Q: The target is a PilZ domain-containing protein from Planococcaceae.

Target sequence: MFYKRLESFRYTFGTPPEITMKIKNASGDIIIYSLLLDISPKGAKVFTEKEIEMVDEFVRLKFILNHEIIIADAKIAWKNQYEEGWLYGVDFERNPIKEMLISNEIRELKEIEMH

Starting minibinder: MTRKELIKEAKEIYKKYGPEFFKNKKKLNDEEFKEIVELGERLKKAGYPLSNKNDEAAKVYQILELAQWLMEEEEQ

Modelled complex:
């Protein structure tokens, strides 16, 4: 039941924004740009054209949903090849401040859609 | 203030407060909060979207994370 309450804040973008991801690969820390398909306070789904080569499962995301920049630490939970690219599901590290920030921004986005 | 000077300040503030703040090892006093919030105001004036709606703890958190991100970009 607890999961269902948090999933009510999931937001799927009609036009997915490009976001920044910081990851660690064999060459060091690199920046990757991805499309943010959906987001909740607990995680996100992103799309990349190329498979991400990582030495571990940890990523750091930087994005703007509506009014403010949010930086979130996350762990790759799954990946799937999809058409001409790759889908990645990420789980945000538990952080009540980040959950509140993301929830507030999602609420604002949903309010804008309702006019 | 130039972008280079702003990033230098962000780096200095992050190094001074960030690591211990994120490990929950130190509570900031009023003067330390003010210093970080003032960096946030300069970041906002430079175009970084930082909301005034959040409580002070959340603001400080966001400012220090952005400062860390900016510092790491300049290391390249």

A: All structures and binding effects here are computed estimates, untested by experiment.

Q: The first trial makes E65M and W69Q in the binder's third helix. Glu65 touches target Ile71 and pairs with Lys98, while Trp69 lies against target Thr20, Lys22, Arg60, Lys62 and Ile71. Does the binder become less sticky?

A: Yes, far less in the prediction, with no reliable docked position. Losing a broad ring or a salt bridge could explain it. The start remains the best design so far.

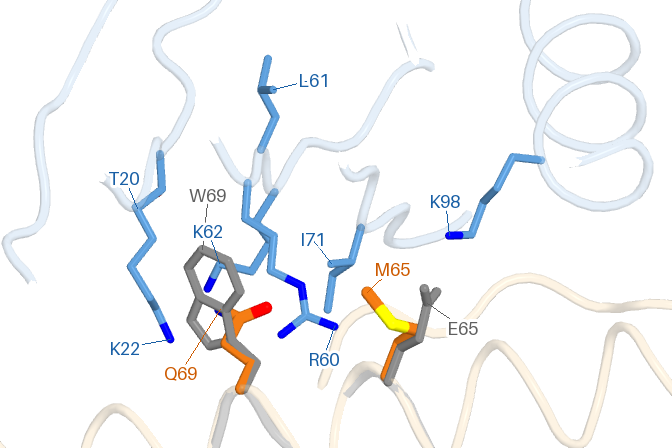
W69Q and E65M overlaid on the earlier pose near target Lys22, Arg60 and Lys98, with old side chains gray, new ones orange and target residues blue. These views use one predicted model apiece and draw its polar contacts as dashes; only those that persist from model to model count as bonds in the text.

Q: Binder Leu66 touches target Ile69, Glu72 pairs with target Lys22 and Arg60, and the terminal Gln76 grazes target Asp29. With L66A, E72H and Q76V, would the binder hold more firmly?

A: No, it is predicted to hold far less firmly, and its placement is uncertain. Reduced hydrophobic contact and lost charge pairing are both plausible causes.

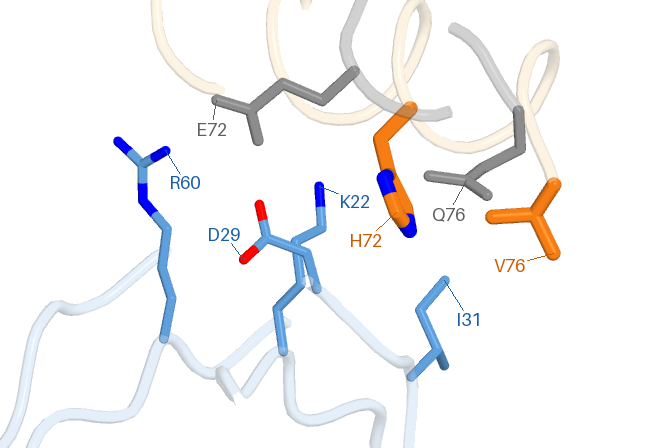
E72H and Q76V overlaid on the earlier pose near target Lys22, Asp29 and Arg60.

Q: Binder Gln62, in helix 3, hydrogen-bonds to target Glu68 and touches Leu101. Does Q62N send binding up, down or leave it flat?

A: Flat, as modelled, so it is not kept. The shorter amide retains the Glu68 bond and trades Leu101 for a bond to target Ile69's backbone, perhaps an even exchange.

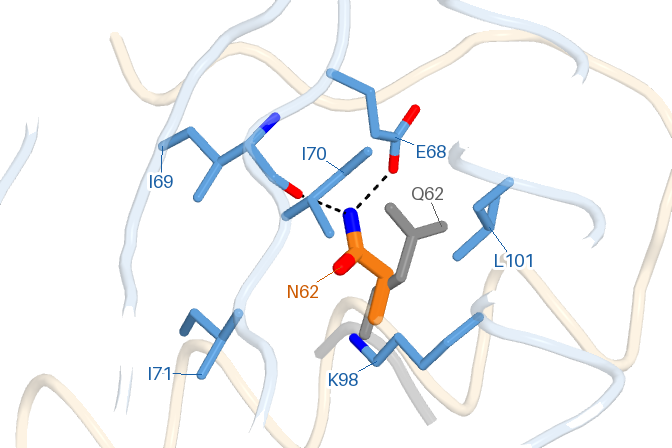
Q62N near target Glu68, Ile69 and Leu101.

Q: Binder Ile7 in helix 1 and Ala57 in helix 3 make no lasting target contact. Are I7V and A57Y harmful or helpful?

A: Helpful, the predictions suggest, and both are kept. Val7 makes no contact either, but Tyr57 reaches target Ile97. Covering that hydrophobic side chain may help, though neither mutation is tested alone.

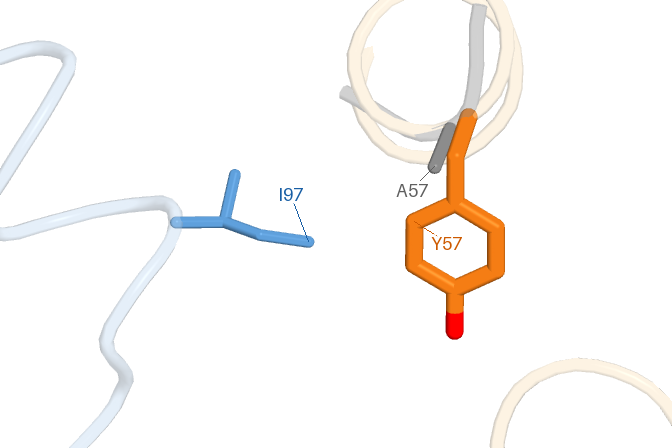
A57Y beside target Ile97.

Q: Binder Trp69 spans the target's strands and has a backbone hydrogen bond with Lys22, while Glu72 pairs with target Lys22 and Arg60. Will W69Y and E72Q let the binder engage more strongly?

A: No, predicted engagement is far weaker, with no dependable pose. Although both mutations look conservative, tyrosine covers less surface and glutamine lacks charge, and either could matter.

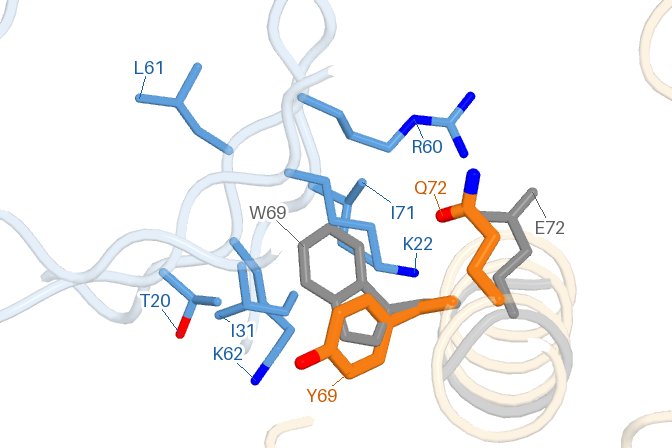
W69Y and E72Q overlaid on the earlier pose near target Lys22, Arg60 and Lys62.

Q: Binder loop residue Asn54 hydrogen-bonds to target Glu68, Glu65 pairs with target Lys98, and Trp69 covers the strands. Do N54V, E65Q and W69D make the binder less sticky?

A: Yes, much less by prediction, and no clear arrangement emerges. Removing a hydrogen bond, a salt bridge and a large ring together is probably too costly.

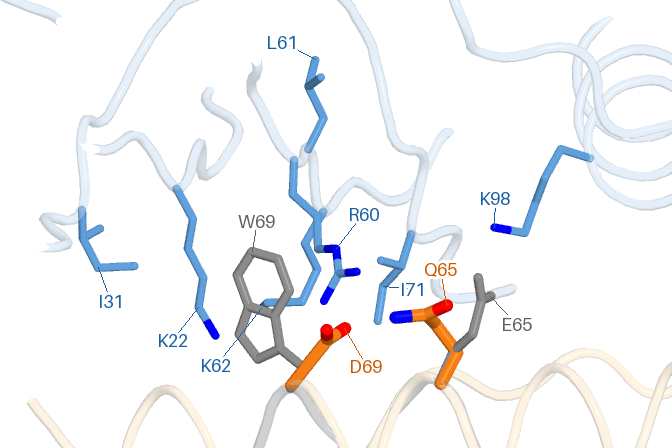
W69D and E65Q overlaid on the earlier pose near target Arg60, Ile71 and Lys98.

Q: Binder Leu50, in the loop, brushes target Glu68, and Leu66 only skims target Ile69 and Ile71. Would L50A and L66K give a firmer hold?

A: No, the computed hold is far weaker, with no trustworthy placement. Such light contacts explain little, but the leucines may support the binder's fold, or lysine may sit poorly beside isoleucines.

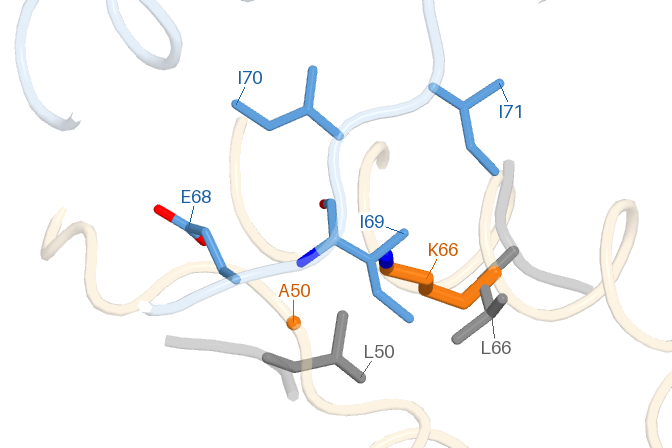
L66K and L50A overlaid on the earlier pose near target Glu68, Ile69 and Ile71.

Q: N54Y alone replaces the binder asparagine bonded to target Glu68. Is binding up, down or flat?

A: Up, in the model, making this the best design so far. Tyr54 rests against target Glu68, Met100 and Leu101 and hydrogen-bonds to Asn104. A ring with a polar tip seems to suit this hydrophobic patch and its polar edge.

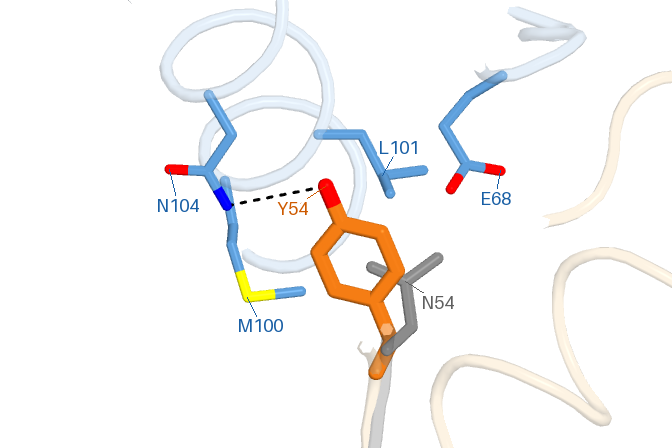
N54Y among target Glu68, Met100, Leu101 and Asn104.

Q: With Tyr54 in place, binder Gln62 still contacts target Glu68 and Leu101. Is Q62N harmful or helpful here?

A: Harmful, according to the prediction. Asn62 bonds to target Glu68 and Lys98 but leaves Leu101. Binder Tyr54 loses its bond to target Asn104, and Pro49 its packing against target Ile69. A previously neutral mutation may now unsettle the loop.

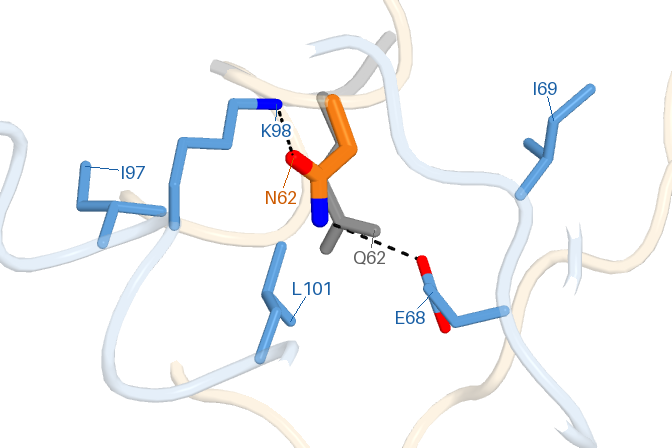
Q62N near target Glu68, Lys98 and Leu101.

Q: Binder Lys25, in a loop, and Arg42, in helix 2, lack steady target contacts. Will K25G and R42K, together with Q62N, strengthen engagement?

A: No, it is predicted to weaken. Asn62 again bonds to target Glu68 and Lys98, and binder Tyr54 again loses its Asn104 bond, suggesting Q62N is responsible.

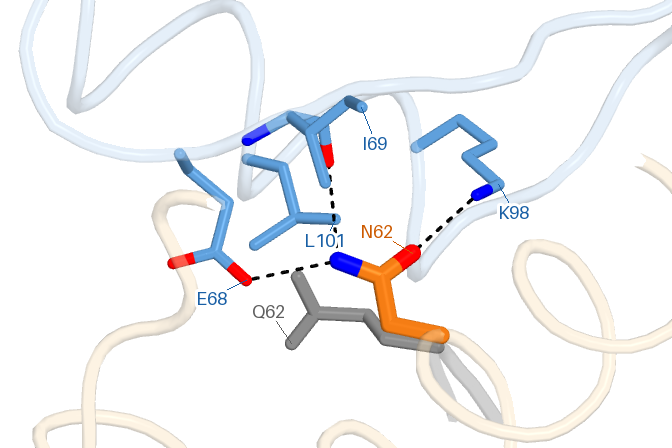
Q62N near target Glu68, Ile69, Lys98 and Leu101.

Q: K25G and R42K now come with K59R, in helix 3, also without steady target contact. Does the binder become less sticky?

A: No, it is predicted to be stickier, and all three join the best design so far. None contacts the target, so the cause is unclear. Elsewhere, binder Gln62 switches its bonding from target Glu68 to Lys98 and the Ile69 backbone, and binder Glu65 regains contact with target Ile71.

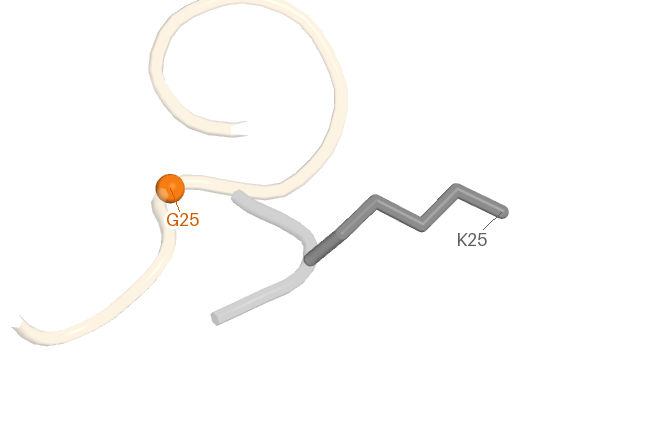
K25G, with the old binder overlaid on the new pose and no target residue close enough to draw.

Q: Binder Tyr54 contacts target Met100, Leu101 and Asn104. Binder Glu65 pairs with target Lys98 but lies near the similarly charged Asp73. Would Y54T and E65D hold more firmly?

A: No, less firmly, as modelled. Asp65 keeps the salt bridge, but Thr54 loses touch with the target, and binder Lys53 stops pairing with target Glu108. The missing ring is the likelier cause, though it is not isolated.

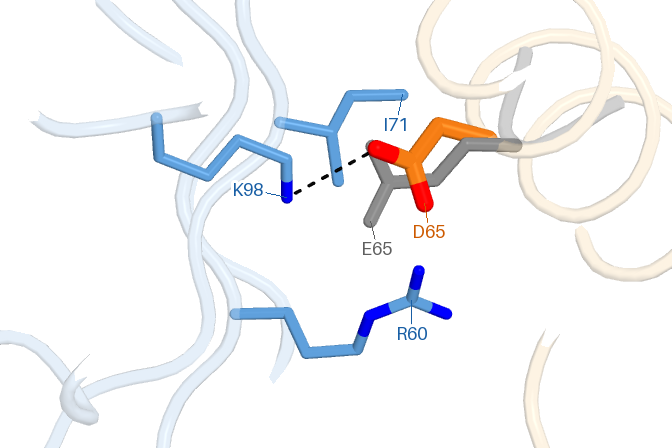
E65D near target Arg60, Ile71 and Lys98.

Q: Binder Leu50 touches target Ile69, Glu65 pairs with target Lys98, and Glu72 with target Lys22. With L50F, E65W and E72A, is binding up, down or flat?

A: Predicted binding is sharply down. Phe50 and Ala72 touch the same partners, and Trp65 lies against target Ile71, Asn95, Ile97 and Lys98. Both salt bridges vanish, as do binder Tyr57's contact with Ile97 and Tyr61's bond to Asn95. Added bulk apparently cannot replace them.

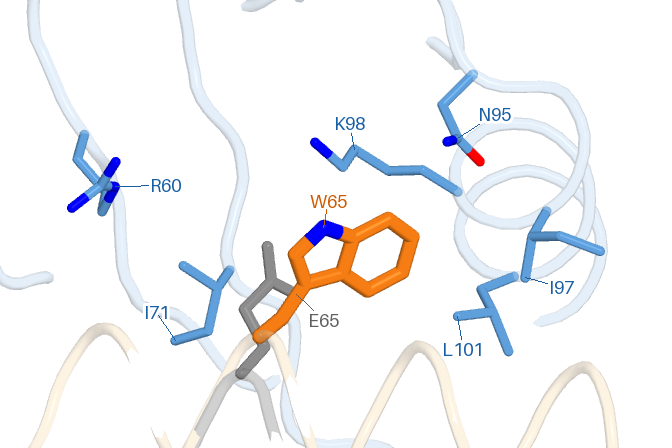
E65W near target Ile71, Asn95, Ile97 and Lys98.

Q: E65L, L66A and E72W replace the same two glutamates and the binder leucine touching target Ile69. Harmful or helpful?

A: Very harmful, by prediction. Leu65 meets target Ile71, which Ala66 only grazes, and Trp72 spreads over target Lys22, Asp29, Ile30 and Ile31. The target's lysines probably prefer acidic partners, although shrinking Leu66 may also hurt.

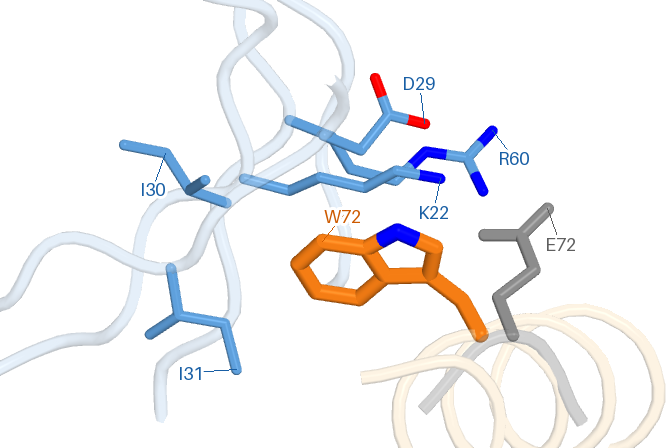
E72W near target Lys22, Asp29, Ile30 and Ile31.

Q: Binder Glu12, in helix 1, has no regular target contact, Tyr57 covers target Ile97, and Gln62 contacts target Ile69, Lys98 and Leu101. Will E12R, Y57P and Q62N strengthen engagement?

A: No, computed engagement is far weaker. Neither Arg12 nor Pro57 holds a target contact, Asn62 bonds to target Glu68 and Lys98, and binder Tyr54 loses its Asn104 bond. Proline uncovers Ile97 and might disturb the helix, compounding Q62N.

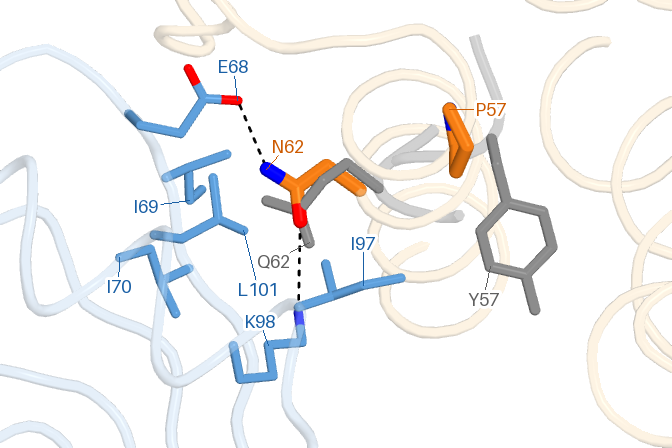
Q62N and Y57P near target Glu68, Ile97 and Lys98.

Q: Binder loop residue Ser51 makes a backbone hydrogen bond to target Glu68, Ala58 in helix 3 skims target Ile97 and Met100, and Gln76 bonds to target Asp29's backbone. Do S51T, A58M and Q76E make the binder less sticky?

A: Yes, far less in the prediction. Thr51 adds contacts with target His67 and Glu68, and Met58 with target Ile97, Met100 and Leu101. However, Glu76 lets go, and binder Gln62 trades its Ile69 and Lys98 bonds for Glu68. Crowding by methionine or repulsion from Asp29 is possible, but the contacts do not settle it.

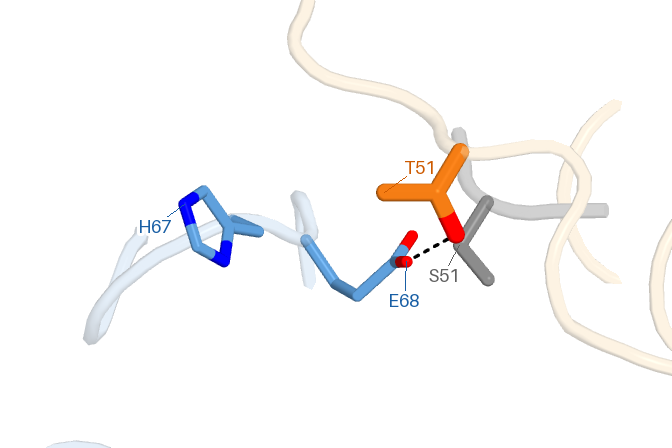
S51T beside target His67 and Glu68.

Q: Which design is best overall?

A: The one carrying I7V, K25G, R42K, N54Y, A57Y and K59R, with a confidently modelled interface and far better predicted binding than the start.

Final sequence: MTRKELVKEAKEIYKKYGPEFFKNGKKLNDEEFKEIVELGEKLKKAGYPLSNKYDEYARVYQILELAQWLMEEEEQ

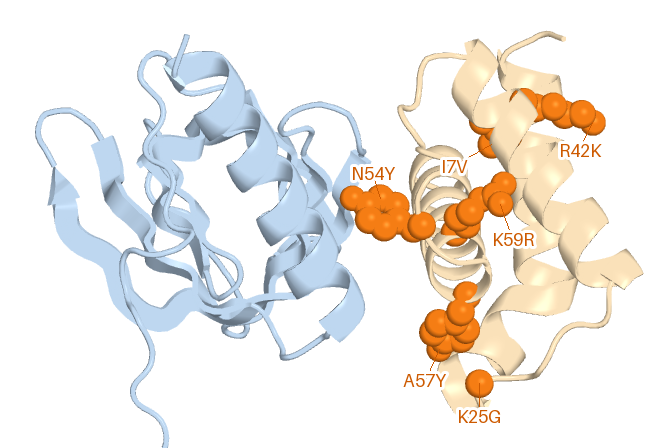
The final complex, with the target pale blue, the binder pale orange and side chains that differ from the start as orange spheres.

Q: What does this target want from a binder?

A: The predictions favor tyrosines against the target's helix: binder Tyr54 at Met100, Leu101 and Asn104, and probably Tyr57 at Ile97. Alongside Tyr54, they prefer glutamine to the shorter asparagine at binder position 62. Binder Pro49, backbone-bonded to target Ile69, and Tyr61, against target Ile97 and Lys98, also form the interface but are never varied.

On evidence from combined mutations, the predictions also favor keeping binder Trp69 across the target's strands, leucines at 50 and 66 beside target Ile69, and acidic residues at 65 and 72 facing target Lys98 and Lys22. They disfavor shrinking the aromatic anchors or exchanging those salt bridges for hydrophobic bulk, even when it adds contacts.